Nanobody designs against a VapC family toxin

The target is a type II toxin-antitoxin system VapC family toxin from Oscillospiraceae.

Target sequence: MKKVVFDTNVILNAAMGRDGSEMAQQLIQSVVDGEIAGTVTANSITDIHYIVKKRAGDEKARMVVYNVLALFDIAPVDGDACSMALNTDMSDYEDAVLAVCAAREGADYIATNDEGLIKAKGSPVTALRPGDVMKAIVDR

Starting nanobody, numbered sequentially along the chain: QVQLVESGGGLVQAGGSLRLSCAASGSGVSNSIMGWYRQAPGKQRELVAAITYGGSIKYADSVKGRFTLSRDNAKNTVYLQMNSLKPEDTAVYYCNVETILQYWGQGTQVTVSS

Modelled complex:
């Protein structure tokens, strides 16, 4: 079973139904169906709640967070992860924390729409757009 | 895999009633928002009514007092009781289930004749 760590923006684009989110939605559906193991970091949960509450209200934010907690594994973000992220060659600290957490979880891929993370040097885990993750999973 | 099974709909004279139902099945449909949207020809799809798992309900202003939404959480089924139907209620009615993702039914036609 492939393990995929989801960047916050992938969850948000799918949950908000944004243009170009079809591949993110299909990838999340694979988690819902039990075909892949989906993971988000603990700090992504608070970001998701904040953004969904701002755009669509408290009731929807709670519903989205409840379902993410029920369907995804939650990777801890602890002091060791924060320290390890400083020791990467990655230039964006937030991306480095995500990548270190993904490596500790044994993730096969990071799903993200952030070009900076996709192109990042020194990431311990391959980061791909949702559509490219789907392609990589199917080829296995 | 999430599946939505819609039933109800049809042709009715103005002032009449119809009852729509939508049963959701599959992984991840618990603790959802369920409801109905409608789309008349040449118009945008609009919310009719939605209900949370906890029982909070929102209605479009145009249907308040005439439509009643209810939910059976044990069956993951939502019901729309439509009373005092008007020709302007004529539309395709779509079941909607929201969790992280949105799931849509195939739609059922409701036609209200004068």
């Amino acid at each position: 079973m492939k393990k995929v760590v989801f960047d916050t923006n992938v969850i948000l684009n799918a949950a908000m139904g944004r243009d170009g989110s079809e591949m993110a939605q299909q990838l999340i559906q694979s988690v819902v169906d039990g075909e892949i193991a989906g993971t988000v970091t603990a700090n992504s949960i608070t970001d998701i709640h904040y953004i969904v509450k701002k755009r669509a209200g408290d009731e929807k934010a709670r519903m989205v967070v409840y379902n993410v907690l029920a369907l995804f594994d939650i990777a801890p973000v602890d002091g060791d992860a924060c320290s390890m992220a400083l020791n990467t060659d990655m230039s964006d600290y937030e991306d480095a924390v995500l990548a270190v957490c993904a490596a500790r979880e044994g993730a096969d891929y990071i799903a993200t729409n952030d070009e900076g993370l996709i192109k990042a040097k020194g990431s311990p885990v391959t980061a791909l757009r949702p559509g490219d993750v789907m392609k990589a999973i199917v080829d296995r | 895999q999430v599946q939505l099974v819609e039933s109800g709909g049809g042709l009715v004279q103005a002032g009449g009633s119809l009852r729509l139902s939508c049963a959701a099945s599959g992984s991840g449909v618990s603790n959802s928002i369920m409801g109905w949207y409608r789309q008349a020809p040449g118009k945008q799809r609009e919310l009719v009514a939605a209900i949370t798992y906890g029982g909070s309900i929102k209605y479009a202003d145009s249907v308040k007092g005439r439509f009643t939404l209810s939910r059976d959480n044990a069956k993951n089924t939502v019901y729309l009781q439509m009373n005092s139907l008007k020709p302007e209620d004529t539309a395709v009615y779509y079941c909607n289930v929201e969790t992280i993702l949105q799931y849509w039914g195939q739609g059922t036609q409701v036609t209200v004749s004068s």

All structures and binding effects described here are computed, and none has been observed in an experiment.

The first design is the V29L/I33V/L101F variant. Predicted verdict: a greatly impaired binder relative to the template, meaning the best design so far, here the starting nanobody. In the template's CDR1, V29 makes no lasting contact and I33 rests against target M63. In CDR3, L101 lies against Q25, I28 and Q29 of a target helix. The variant cannot be placed reliably on the target, and the loss cannot be assigned to any one change.

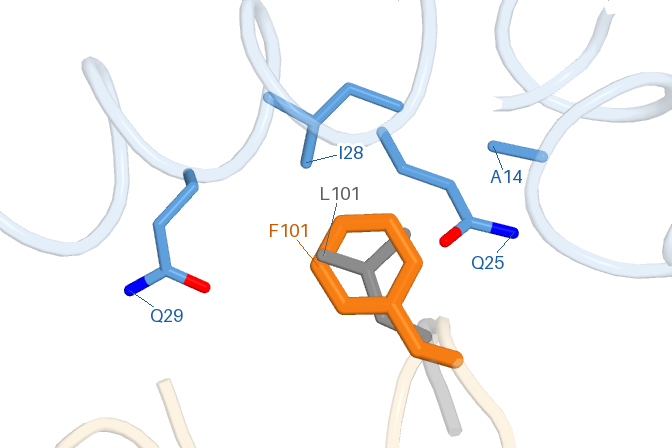
L101F beside target A14, Q25, I28 and Q29, with the old side chain in gray, the new one in orange and the target's residues in blue. Here and below, any dashes link polar atoms that lie close in one sampled model; the text counts only contacts that most of the models share.

Next, the Y103F variant versus the template: the variant is predicted to bind much more weakly. Y103, in CDR3, lies against target Q29 and hydrogen bonds to it. Phenylalanine keeps the ring but lacks the hydroxyl, and no dependable binding position emerges. With nothing else altered, the likely inference is that this hydrogen bond helps anchor the loop.

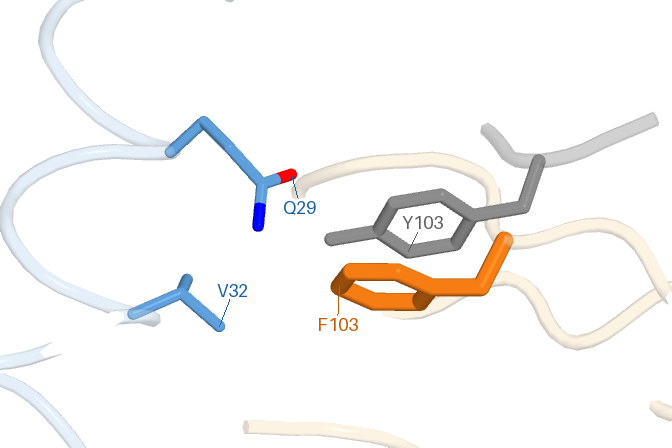
Y103F with target Q29 and V32.

S32Y/I33H/E98D vs. the template, in predicted binding: advantage to the template. In CDR1, S32 only grazes target M63, and Y32 finds no lasting partner. H33 still meets M63, while D98 in CDR3 keeps the glutamate's salt bridge to target K60 and its contact with M63. Elsewhere, binder Y53 gains a backbone hydrogen bond to target E59 and contacts with R62 and Y66. However, the hydrogen bonds from the backbone of binder N31 to target N67 and from binder S56 to target E59 disappear. These losses may outweigh the gains, though it is unclear which change causes them.

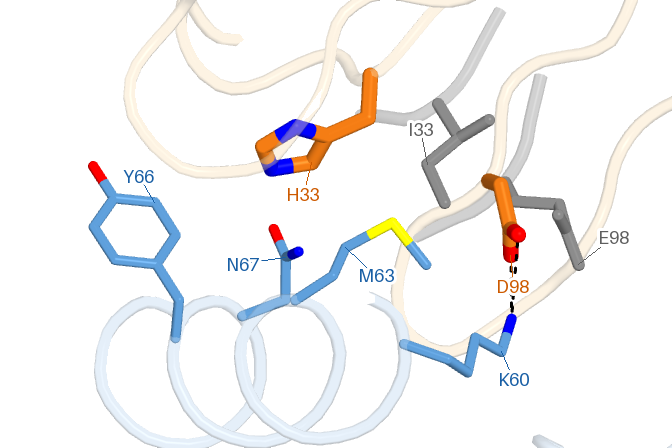
E98D and I33H with target K60, M63, Y66 and N67.

N31Y/S56Y/T99L appears, in the model, detrimental to binding. In the template, N31 of CDR1 sits against target Y66 and makes its backbone hydrogen bond to N67, S56 of CDR2 bonds to target E59, and T99 of CDR3 touches target N67. All three small polar residues become larger and more hydrophobic, and the variant's position is uncertain. Crowding or lost polar contacts could be responsible.

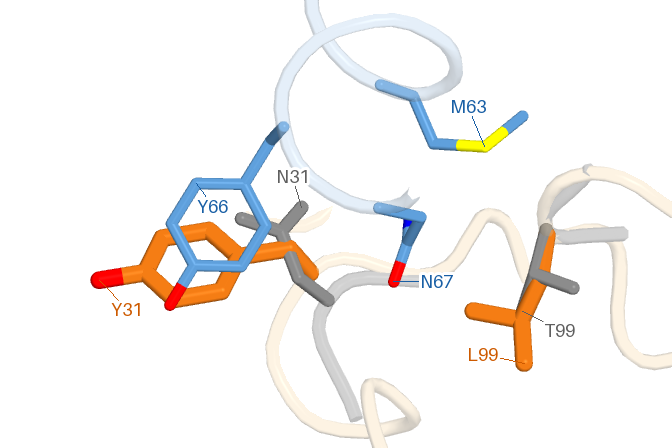
N31Y and T99L with target M63, Y66 and N67.

The next design carries L101F alone. Predicted verdict: a greatly impaired binder. Leucine's contacts with target Q25, I28 and Q29 give way to a model with no settled arrangement. This change is therefore enough to produce a loss like that of the first design. A rigid ring may be hard to accommodate with the surrounding loops as they stand in this template.

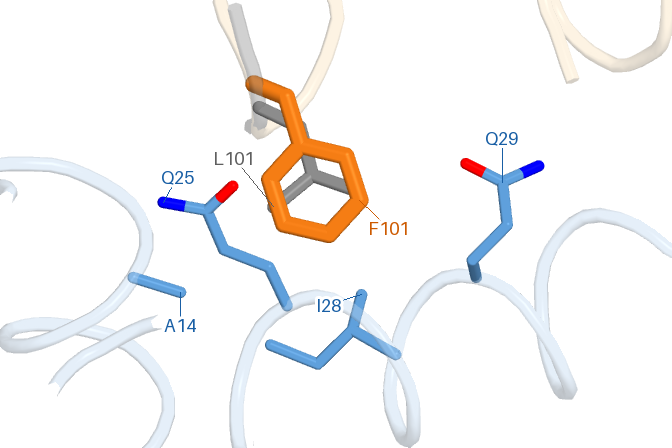
L101F with target A14, Q25, I28 and Q29.

So, the S27G/T99A/L101N variant versus the template: they are expected to bind about the same. In CDR1, G27 retains only a trace of serine's contact with target V32. A99 merely brushes target M63, V64 and N67, and binder E98 loses its contact with M63. N101, however, stays against target Q25 and I28 and adds hydrogen bonds to the Q25 backbone and to Q29. A neutral amide suits these polar partners and may offset the thinner packing. The template is unchanged.

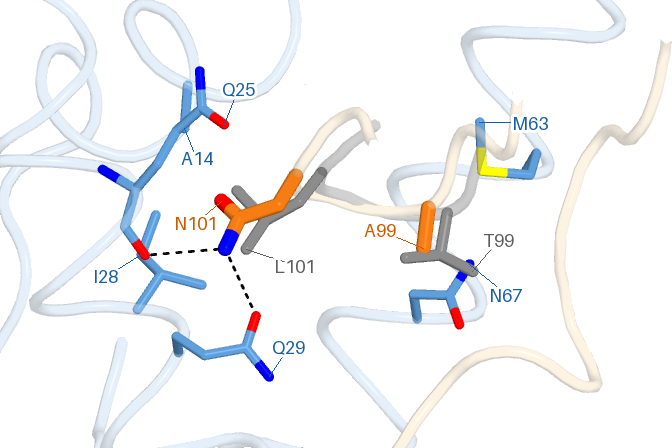
L101N and T99A with target A14, Q25, I28, Q29, M63 and N67.

T52A/T99S/Y103F vs. the template, in predicted binding: a large advantage to the template. T52A removes a CDR2 side chain that touches and hydrogen bonds to target E59, and T99S trims the residue beside target N67. The variant has no reliable placement. Y103F already caused a large loss alone, so little can be learned about the other two changes.

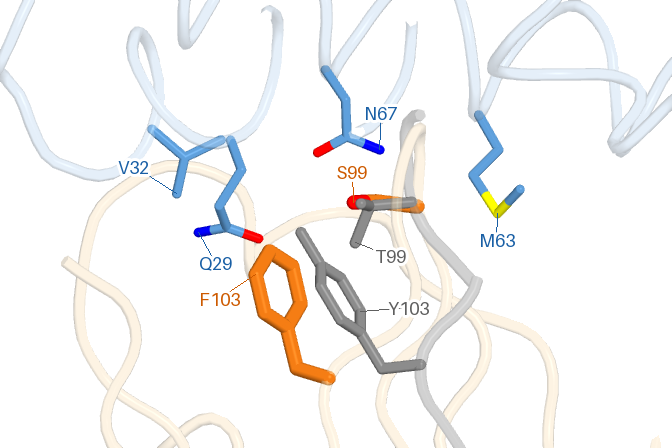
T99S and Y103F with target Q29, V32, M63 and N67.

S27R appears beneficial to predicted binding. Serine simply rests against target V32, whereas arginine hydrogen bonds to the backbone of target V31 and V32 and reaches L71. Its long side chain can lie along a nonpolar surface while its tip donates hydrogen bonds to backbone carbonyls, which plausibly explains the gain. The S27R design becomes the template.

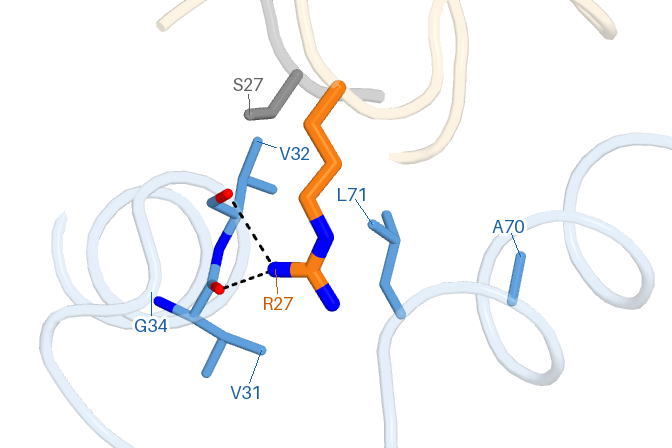
S27R with target V31, V32, G34, A70 and L71.

The next design adds L101E. Predicted verdict: a greatly impaired binder. Leucine's fit against target Q25, I28 and Q29 is replaced by an uncertain position. Neutral asparagine was tolerated here alongside other changes, so polarity alone is an unlikely cause. More probably, a negative charge is costly to bury against target I28.

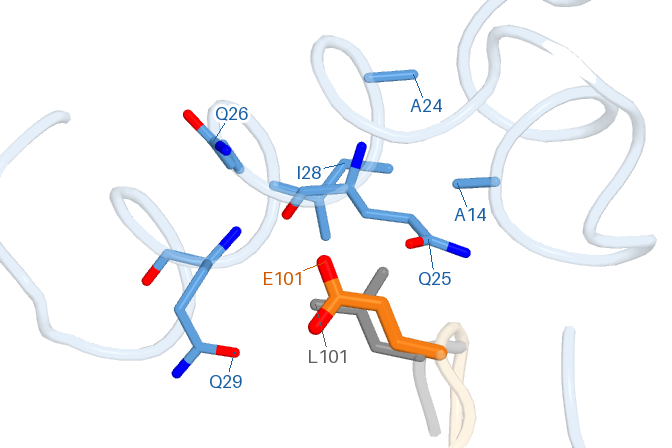
L101E with target A14, A24, Q25, Q26, I28 and Q29.

So, the S32A/E98R variant versus the template: the variant is predicted to bind far more weakly. Position 32 stays marginal, exchanging a faint contact with target M63 for one with N67. At 98, the salt bridge to target K60 and the packing against M63 are lost, and a positive arginine now sits near the positive lysine. Repulsion is the likeliest explanation, although the two changes are not tested apart.

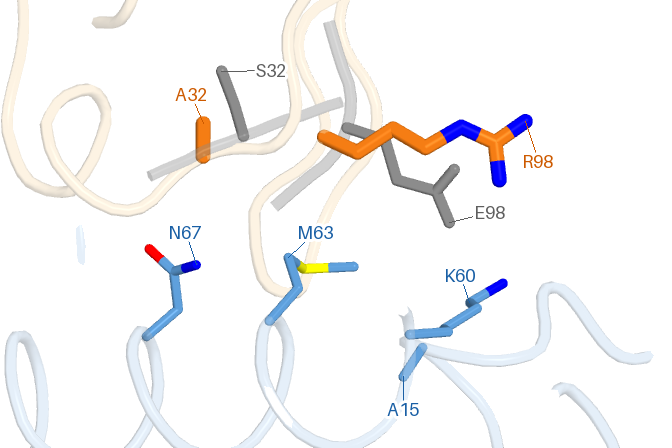
E98R and S32A with target A15, K60, M63 and N67.

V29L/I33W/Y53S vs. the template, in predicted binding: advantage to the variant. Where I33 meets only target M63, the broad ring of W33 also covers E59 and K60. L29, like valine, has no lasting contact, and S53 in CDR2 just brushes target M63, where tyrosine had no regular partner. Binder R27 gives up target L71 and its bond to V31 but gains D33. Binder L101 reaches target A14, while binder I100 loses target I28. The wider coverage by W33 may help, but the gain belongs to the set, and all three changes enter the template.

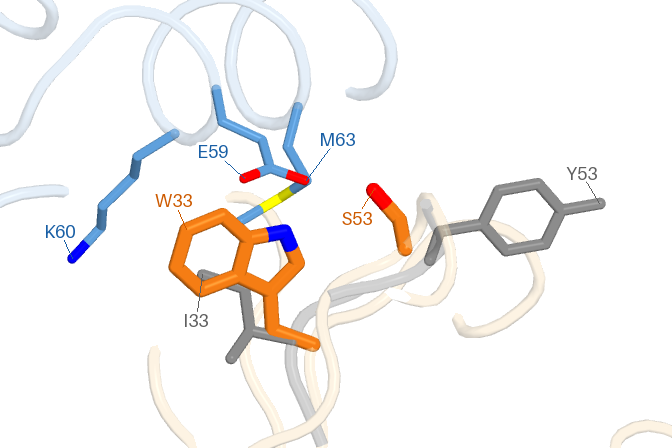
I33W and Y53S with target E59, K60 and M63.

G28I/W33V/L101F appears, in the model, beneficial to binding. In CDR1, G28 grazes target V32, N67 and L71, while the isoleucine replacing it has no lasting contact. Its neighbors shift, with binder L29 now settling against target N67 and L71 and binder R27 forming a backbone hydrogen bond to target Q29. V33 keeps only target M63, so tryptophan's extra reach is dispensable here. F101 lies against target A14, Q25 and I28, letting go of Q29. Binder Q1 and R27 lose their contacts with target D33, and binder T52 loses its hydrogen bond to target E59.

V29L, I33V and L101F, which fared so poorly together in the first design, are now all present. The intervening changes may have seated the loops differently, making room for the ring. This design becomes the template.

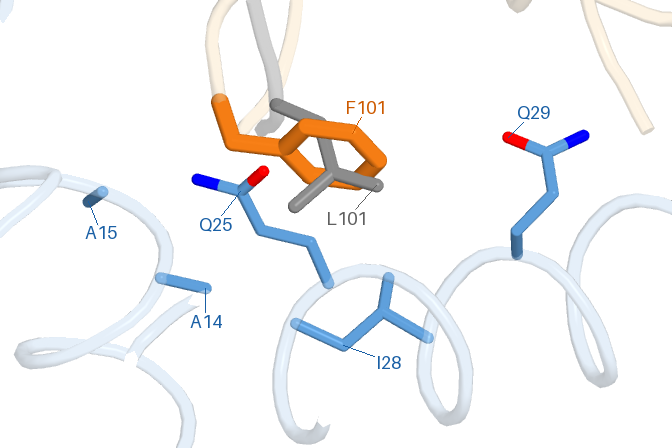
L101F with target A14, A15, Q25, I28 and Q29.

The next design is the I57A/E98D variant. Predicted verdict: an improved binder. Position 57, in CDR2, has no regular target contact before or after. D98 keeps the salt bridge to target K60 and the contact with M63, and neighboring binder T99 gains a backbone hydrogen bond to target N67. The shorter acid may draw CDR3 closer, but E98D is not isolated here and was also part of an earlier losing set. Both changes are carried into the template.

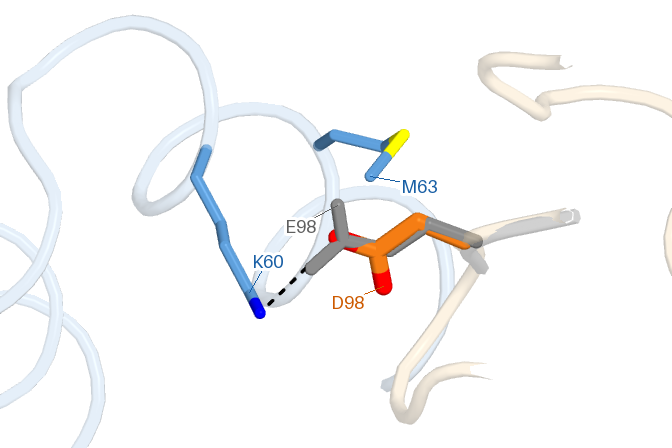
E98D with target K60 and M63.

So, the R27S/D98E/F101L variant versus the template: the variant is expected to bind much more weakly. All three positions return to their starting residues. R27, which in this template touches target D33 and bonds through its backbone to Q29, gives way to a serine bonded to the backbone of target V32. E98 keeps the salt bridge to target K60, and L101 trades target A14 for Q29. Binder Q1 regains its backbone bond to target D33, but binder N31 stops resting against target N67 and binder T99 loses its backbone bond to it. A looser hold on N67 may contribute, though the contacts do not fully explain so large a drop.

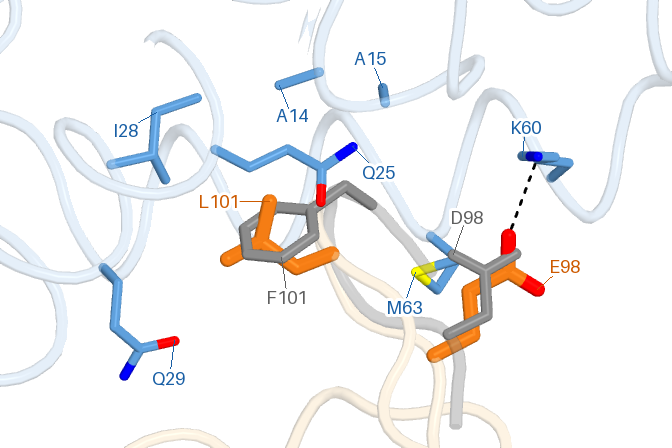
F101L and D98E with target A14, A15, Q25, I28, Q29, K60 and M63.

D98G vs. the template, in predicted binding: a large advantage to the template. Glycine removes the side chain that pairs with target K60 and touches M63, and the variant cannot be placed with confidence. Added loop flexibility may play a part, but together with the E98R design this points to a need for negative charge at 98.

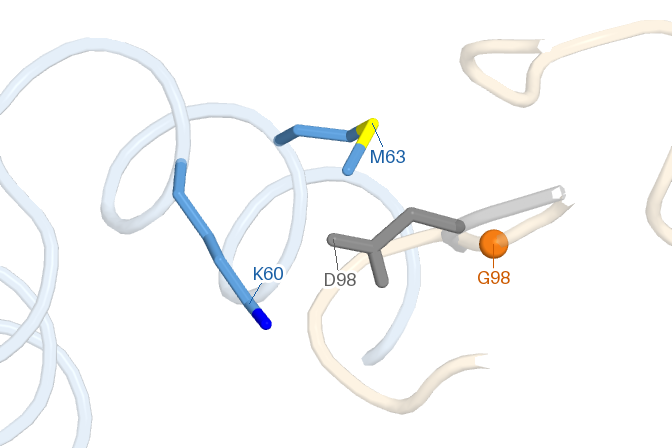
D98G with target K60 and M63, the variant laid onto the earlier design's pose.

The best design overall is the one reached with I57A/E98D. Relative to the start it carries S27R/G28I/V29L/I33V/Y53S/I57A/E98D/L101F, and it is predicted to bind far better, with a confidently modelled interface.

Final sequence: QVQLVESGGGLVQAGGSLRLSCAASGRILSNSVMGWYRQAPGKQRELVAAITSGGSAKYADSVKGRFTLSRDNAKNTVYLQMNSLKPEDTAVYYCNVDTIFQYWGQGTQVTVSS

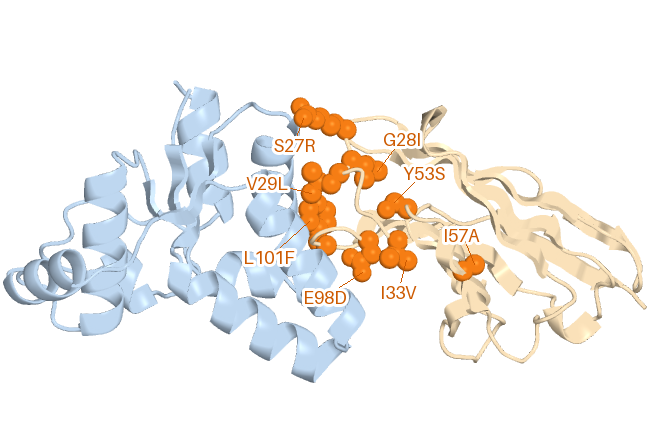
The whole final complex, with the target in pale blue, the binder in pale orange and the side chains that differ from the start as orange spheres.

Against this largely helical site, the predictions favor a CDR3 with an acid at 98 facing target K60 and a tyrosine at 103 hydrogen bonding to target Q29. Between them, binder T99 bonds through its backbone to target N67, and binder I100 supplies nonpolar contact with target I28, N67 and V68. Position 101 suits an uncharged residue against target Q25 and I28. Leucine or asparagine serves in the starting context, while phenylalanine is accommodated only after other changes.

In CDR1, the predictions favor arginine at 27, the only change shown to help by itself. The best design also has leucine at 29 against target N67 and L71, asparagine at 31 against Y66 and N67, and a nonpolar residue at 33 against M63. In CDR2, binder K58 forms a salt bridge with target E59. The changes to avoid are removing or reversing the charge at 98, dropping the hydroxyl at 103 and placing an acid at 101. Enlarging 31, 56 and 99 together is also disfavored, although their separate effects are unknown.